The target was a bacterial VRR-NUC domain-containing protein.

Target sequence: MLESKIEAKVTEYAKKQGLLVYKFTSPNNKGVPDRIFIYKGNVFFIEFKSARGRFSKLQKFTIEQIKNNSIAVYTVRNVQHGIRIIKNYVDREKLY

Starting minibinder sequence: MSLRELNRQFAQALAELARLIKSFARAGLEEVAKKVAKFLLDAFFSFFASSSSSSEEDYEKNMKTLVKAVKELVKKAEKIREERKKKMKQ

The predicted pose of the binder on its target:
């Protein structure tokens, strides 16, 4: 499945669940993950990759810097994985 | 300044923003947290959406300005939080 189709389906699900979703993609984006997600004080990124998608050295470095600052970054290669991540945040907040 | 160093500074600015958003949400101010997040991220993306170039020089300039803008907006959000604390003391 194309990376953009995975992104669209996961983003649609997240918005339906009430998450705030922003796209970081721009013509001059240099290594920043694709999308930021915000839900009830939780802030995290998802980087969407096709099954064979590779990370540049700058992407790897930037993801590590974000993780070192306690912001989660997930790599998602299929829709079901992305949905599971979103659902975990939604279900966690229902318990509290 | 290198792209790596710029992106390190971006990660640090995001961490400040994320902590602020979480603090509002934990204080029961979820609608304020959503407004702060939306305002800051709308400003953030308008910066990149207005860029007409993909050069490294334009990226560096835009990223430096963004990091500075995030820090200023965090300051404004802290003022809002302080004003609410004053109101609660009344």
């Amino acid at each position: 499945m194309l990376e953009s189709k995975i992104e669209a389906k996961v983003t649609e699900y997240a918005k339906k669940q009430g998450l705030l979703v922003y796209k970081f993609t721009s013509p001059n984006n240099k290594g920043v993950p694709d999308r930021i997600f915000i839900y009830k004080g939780n802030v995290f990124f998802i980087e969407f990759k096709s099954a064979r998608g590779r990370f540049s050295k700058l992407q790897k470095f930037t993801i590590e810097q974000i993780k070192n600052n306690s912001i989660a970054v997930y790599t998602v290669r299929n829709v079901q994985h992305g949905i599971r991540i979103i659902k975990n945040y939604v279900d966690r907040e229902k318990l509290y | 300044m290198s792209l790596r160093e710029l992106n390190r500074q971006f990660a640090q600015a995001l961490a400040e923003l994320a902590r602020l958003i979480k603090s509002f949400a934990r204080a029961g101010l979820e609608e304020v947290a959503k407004k702060v997040a939306k305002f800051l991220l709308d400003a953030f993306f308008s910066f990149f959406a207005s860029s007409s170039s993909s050069s490294e020089e334009d990226y560096e300039k835009n990223m430096k300005t963004l990091v500075k803008a995030v820090k200023e907006l965090v300051k404004k959000a802290e003022k809002i939080r302080e004003e609410r604390k004053k109101k609660m003391k009344q």

All structures and binding changes described here came from computational assessment of predicted interfaces, and none was measured.

## Variant 1: Asn7His/Asp42Asn/Tyr59Met

In the starting binder, Asn7 hydrogen-bonded to the target's Thr62 and Lys30 backbone, Asp42 to target Tyr22, and Tyr59 lay along the target loop from Asn28 to Lys30. Swapping all three made predicted binding weaker, so the start remained the running best. No reliable pose emerged. Each swap altered a hydrogen-bonding group, but their effects could not be separated.

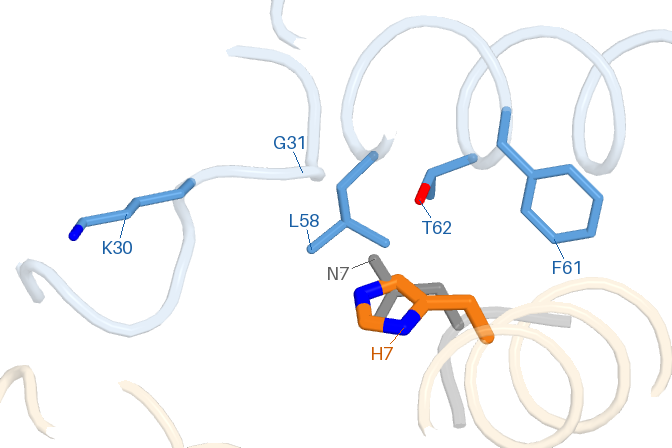
Asn7His near target Lys30, Leu58 and Thr62, with the old side chain in gray, the new one in orange and target residues in blue. Dashes in these pictures mark polar contacts in a single prediction; the discussion ignores those that don't recur across predictions.

## Variant 2: Leu3Lys

Leu3, at the start of the binder's first helix, rested against target Leu58. With lysine there, affinity was expected to fall sharply, and the swap was discarded. The complex could not be modelled with confidence, probably because a charged, flexible side chain was a poor substitute in a leucine-to-leucine contact.

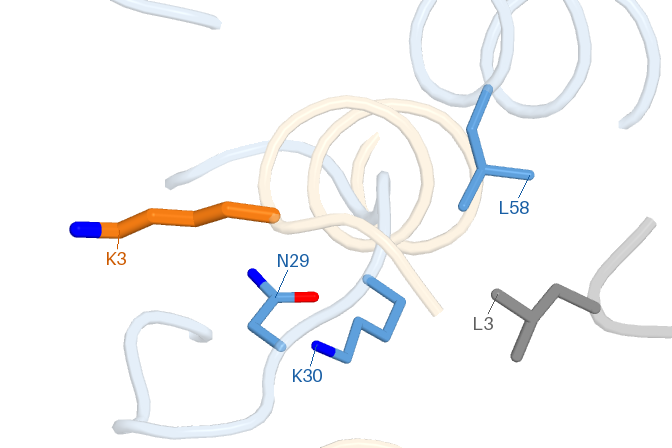
Leu3Lys laid onto the earlier design's pose, near target Asn29, Lys30 and Leu58.

## Variant 3: Ala18His

Ala18, further along the same helix, faced the target's Val43 and Ile71. The computed change for Ala18His was a large decrease in binding, and alanine was retained. The variant had no dependable pose. A bulky, polar ring plausibly could not fit where a methyl group had met two hydrophobic side chains.

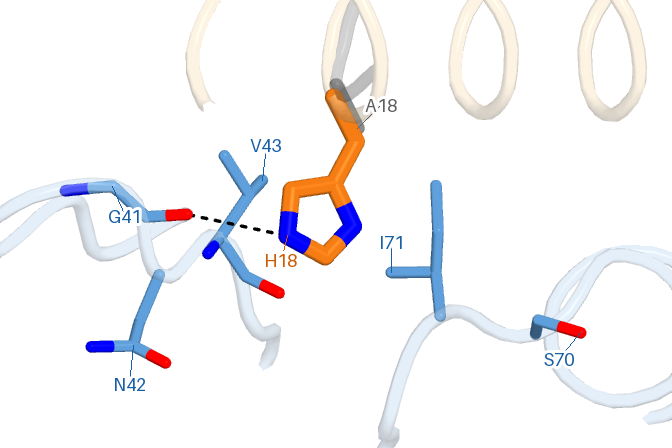
Ala18His beside target Gly41, Val43 and Ile71.

## Variant 4: Ala25Val/Phe45Lys/Phe48Asn

Binder Ala25 only grazed target Lys40 and Gly41. On the second helix, Phe45 lay against target Tyr22 and Lys23, and Phe48 against Ser26. The three swaps together were predicted to be favorable for binding, and this variant became the running best.

Val25 now pressed on target Lys40, and Lys45 kept the Tyr22 contact. Asn48 touched Tyr22 and Phe24 and formed hydrogen bonds to the Thr25 side chain and the backbone of Thr25 and Ser26. An amide suits such an exposed stretch of backbone, whose polar groups a phenyl ring cannot satisfy. That offered a likely explanation, although no swap was tested alone and contacts elsewhere were both gained and lost.

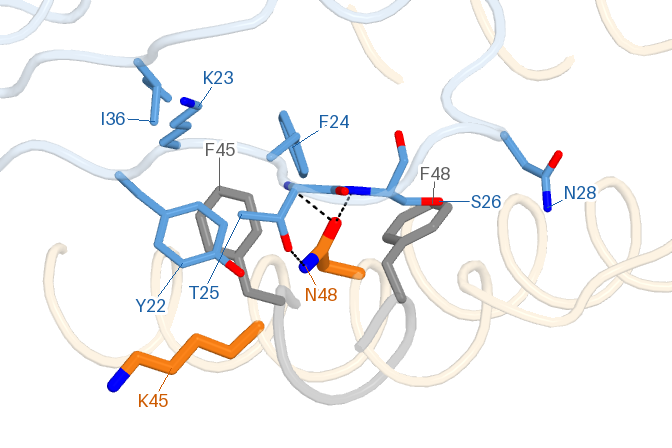
Phe48Asn and Phe45Lys beside target Tyr22, Phe24, Thr25 and Ser26.

## Variant 5: Arg4Tyr

Arg4, on the binder's first helix, leaned on target Phe61. Arg4Tyr made modelled binding stronger and was carried into the running best. Tyrosine kept the Phe61 contact and also reached Leu58, suggesting that a broad aromatic ring covered this hydrophobic face of the target helix better than arginine had.

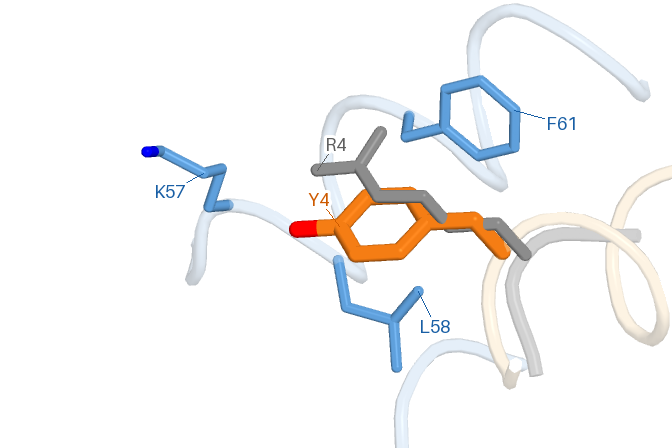
Arg4Tyr against target Lys57, Leu58 and Phe61.

## Variant 6: Leu40Val/Phe47Tyr/Ser54Phe

Binder Leu40 brushed target Ile36 and Ile38, Phe47 met Phe24, and the backbone of the loop residue Ser54 hydrogen-bonded to Asn28. With these swaps, affinity was expected to decrease, and the running best stood. Neither Val40 nor Tyr47 held a steady contact, while Phe54 only skimmed target Asn28. Weakened contact at all three sites may have outweighed the packing gained elsewhere.

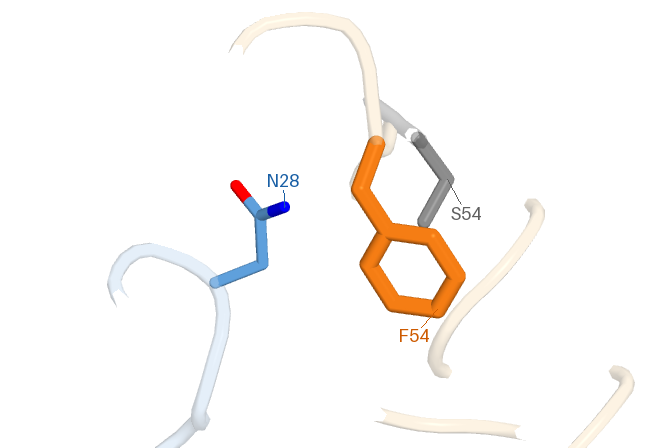
Ser54Phe beside target Asn28.

## Variant 7: Ala11Leu/Arg26Ile/Phe47Met

Binder Ala11 sat against target Gln65 and Ile66, Arg26 formed a salt bridge with Glu93 and touched Tyr96, and Phe47 contacted Phe24. The predicted effect of swapping them was a large loss of binding, so none was kept. No credible pose was obtained. Crowding at position 11, removal of the salt bridge and loss of an aromatic pairing were all possible causes.

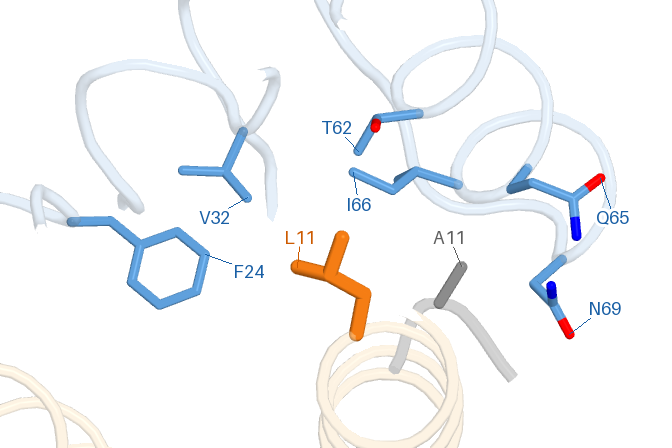
Ala11Leu among target Thr62, Gln65, Ile66 and Asn69.

## Variant 8: Phe10Ala/Ser54Asp

Phe10, on the binder's first helix, covered target Val32, while Ser54 bonded through its backbone to target Asn28. This pair of swaps was computed to be strongly unfavorable and was set aside. The binder's placement became uncertain. Removing the ring may have left a hydrophobic gap, though the new charge in the loop could also have contributed.

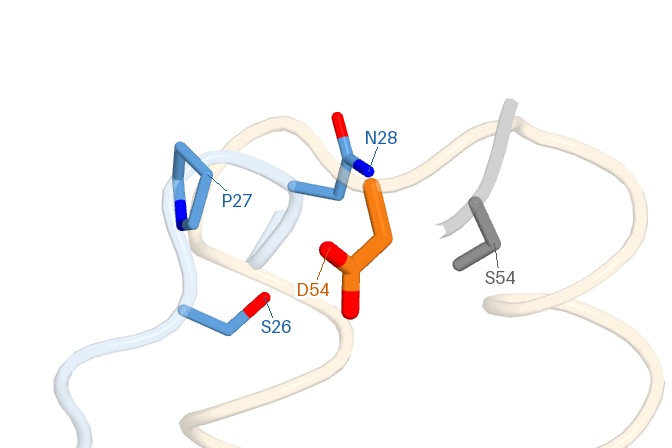
Ser54Asp laid onto the earlier design's pose, near target Ser26, Pro27 and Asn28.

## Variant 9: Leu41Ile/Asn48Tyr

Binder Leu41 lay on target Leu20 and Ile38, and Asn48 hydrogen-bonded to Tyr22, Thr25 and Ser26. The two swaps made predicted binding weaker, leaving the running best unchanged.

Ile41 touched target Tyr22, Ile36 and Ile38. Tyr48 reached Phe24, Ser26, Asn29 and Asp34 and bonded to the backbone of Val32 and Pro33. However, the asparagine's hydrogen bonds disappeared, as did the contacts of binder Phe47 with Phe24 and Ser51 with Ser26. As with the original phenylalanine, a large ring seemed to suit position 48 less well than a compact amide, although the accompanying swap prevented a firm assignment.

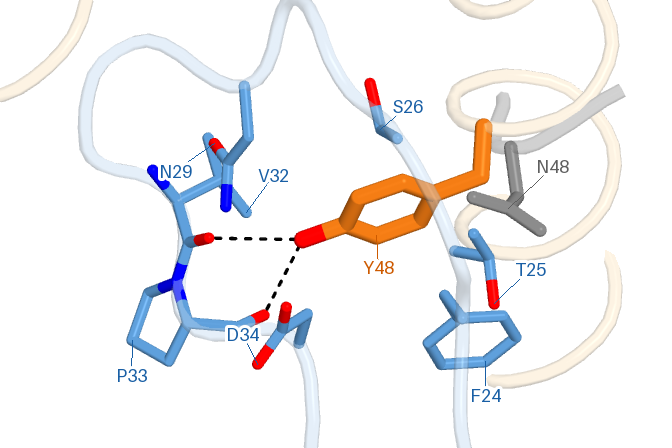
Asn48Tyr among target Phe24, Ser26, Val32, Pro33 and Asp34.

## Variant 10: Phe10Trp/Ala11Thr/Ala15Ile

On the binder's first helix, Phe10 contacted target Val32, Ala11 contacted Gln65 and Ile66, and Ala15 contacted Asn69 and Ile71. With all three enlarged, affinity was expected to drop steeply, and the variant was rejected. No trustworthy pose remained. The added bulk may have held the helix off the target, and the two β-branched residues may also have destabilized it.

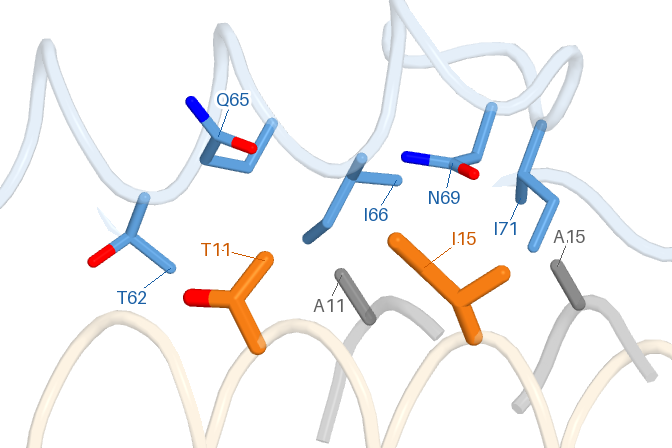
Ala15Ile and Ala11Thr facing target Gln65, Ile66, Asn69 and Ile71.

## Variant 11: Arg8Leu/Ala11Leu/Ser54Gln

Binder Arg8 stretched across target Phe61 and Gln65, one turn from Ala11 and its contacts with Gln65 and Ile66. Ser54 made its backbone bond to target Asn28. The modelled change in binding was a large decrease, and the running best was retained. The pose was unresolved. Ala11Leu, shared with variant 7, was a plausible cause, but neither variant isolated it.

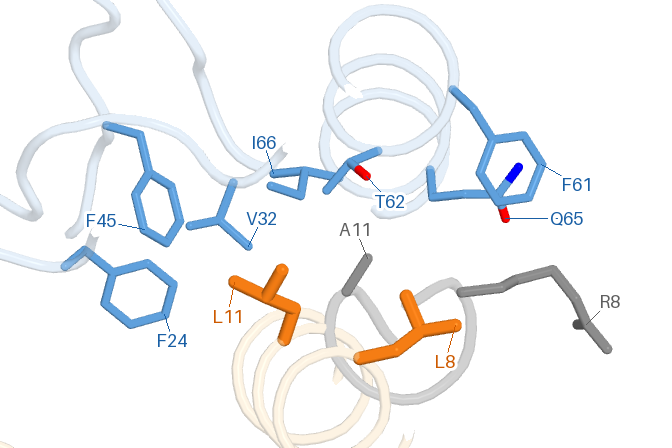
Ala11Leu and Arg8Leu near target Phe61, Thr62, Gln65 and Ile66.

## Variant 12: Ala11Asn

Here Ala11, the binder's contact with target Gln65 and Ile66, was swapped alone. Asparagine was predicted to be highly unfavorable for binding and was not adopted. Again no convincing pose was found. Since leucine, threonine and asparagine differ in polarity but all exceed alanine in size, lack of room was the simplest reading of the variants at this position.

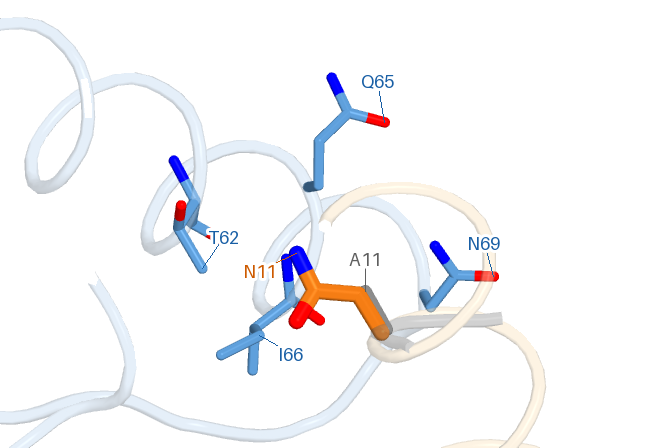
Ala11Asn laid onto the earlier design's pose, beside target Thr62, Gln65, Ile66 and Asn69.

## Variant 13: Ile21Leu/Lys22Arg

Late in the binder's first helix, Ile21 made only glancing contact with target Gly41. Lys22 touched Gly41, hydrogen-bonded to Asn42 and formed a salt bridge with Glu93. The two swaps made computed binding stronger, giving a new running best.

Leu21 settled against target Gly41. Arg22 preserved the salt bridge, lay along Gly41 and Asn42, and bonded to the Lys40 backbone, while binder Asn7 lost its bond to target Lys30. Closer packing on this turn and arginine's ability to engage several acceptors probably helped, in unknown proportions.

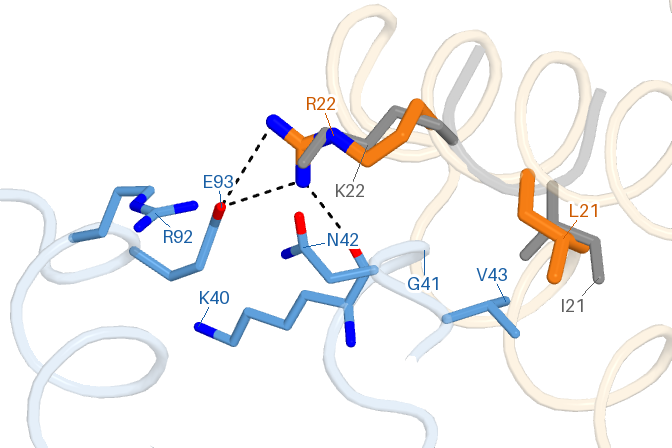
Lys22Arg and Ile21Leu beside target Lys40, Gly41, Asn42 and Glu93.

## Variant 14: Arg22Gln/Ser54Arg

Binder Arg22 linked the target's Lys40 backbone and Glu93, whereas Ser54 by now scarcely reached Asn28. With both swapped, affinity was expected to decrease, and neither swap was kept. The binder adopted a different pose, in which Gln22 bonded to the backbone of target Val43 and the backbone of binder Arg54 bonded to the target's own Arg54. Neutral glutamine could not maintain the salt bridge, which may have released the earlier arrangement, though the loop swap could also have moved it.

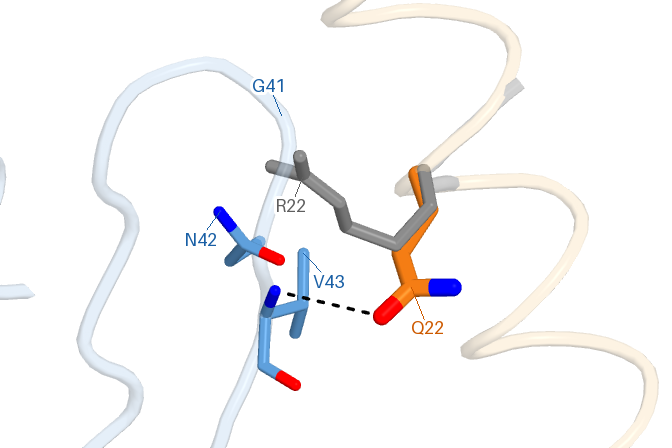
Arg22Gln near target Gly41, Asn42 and Val43, with the old binder laid onto the new pose.

## Variant 15: Tyr4Leu

Binder Tyr4 spanned target Leu58 and Phe61. The predicted change for Tyr4Leu was a decrease in binding, so tyrosine stayed. Leucine touched only Phe61, as the original arginine had. Hydrophobicity alone therefore appeared insufficient, and the tyrosine's advantage probably lay in covering both residues.

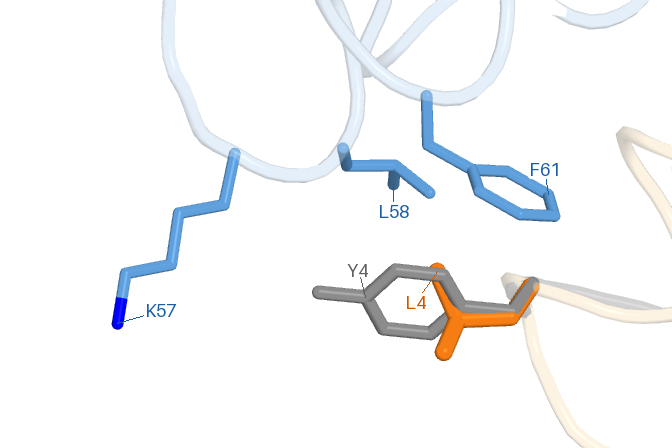
Tyr4Leu against target Lys57, Leu58 and Phe61.

## Variant 16: Phe44Ile/Ser51Ala/Glu82Lys

Binder Phe44 nestled among target Tyr22, Phe24 and Ile36, and the Ser51 backbone bonded to Ser26 and Asn28. Glu82, on the third helix, had no stable target contact. The combination was modelled as strongly unfavorable and was dropped.

The pose shifted, bringing binder Ala51 and Phe47 to target Gln59 and breaking the contacts of Phe10 with Val32, Leu14 with Phe45 and Leu21 with Gly41. Neither Ile44 nor Lys82 engaged the target consistently. Loss of the aromatic anchor at position 44 was a likely, but untested, explanation.

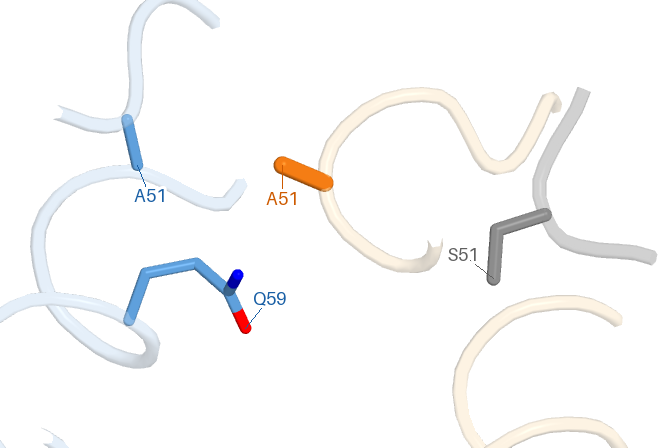
Ser51Ala near target Ala51 and Gln59, with the old binder laid onto the new pose.

## The final design and the target's preferences

The best design overall was variant 13, which carried Arg4Tyr/Ile21Leu/Lys22Arg/Ala25Val/Phe45Lys/Phe48Asn. It had a confidently modelled interface and was predicted to bind far better than the start.

Final sequence: MSLYELNRQFAQALAELARLLRSFVRAGLEEVAKKVAKFLLDAFKSFNASSSSSSEEDYEKNMKTLVKAVKELVKKAEKIREERKKKMKQ

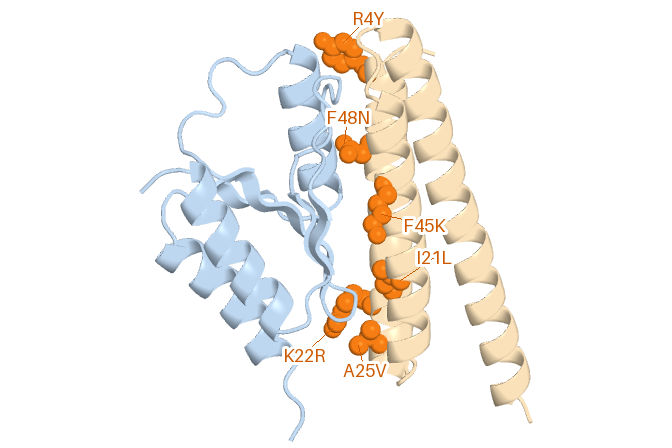
The final complex, with the target in pale blue, the binder in pale orange and side chains that differ from the start as orange spheres.

On the binder's first helix, the predictions favored leucine at position 3 and tyrosine at 4 over target Leu58 and Phe61, and alanine at 11 and 18, where space appeared tight. These preferences were the best supported, each resting on a single swap. Binder Asn7, Phe10, Leu14 and Ala15 completed this face, against target Thr62, Val32, Phe45 and Ile71, respectively.

With less certainty, because the swaps came in groups, the predictions favored Leu21 and Val25 against the target's Lys40–Gly41 turn and a positive residue at 22, preferably arginine, for target Glu93. On the second helix, they favored aromatic Phe44 and Phe47 against target Phe24, with a compact hydrogen-bonding amide at 48 for target Thr25 and Ser26. They argued against charge at position 3, added bulk at 11 or 18, and probably against large rings at 48 or removal of the aromatic contacts and the salt bridge.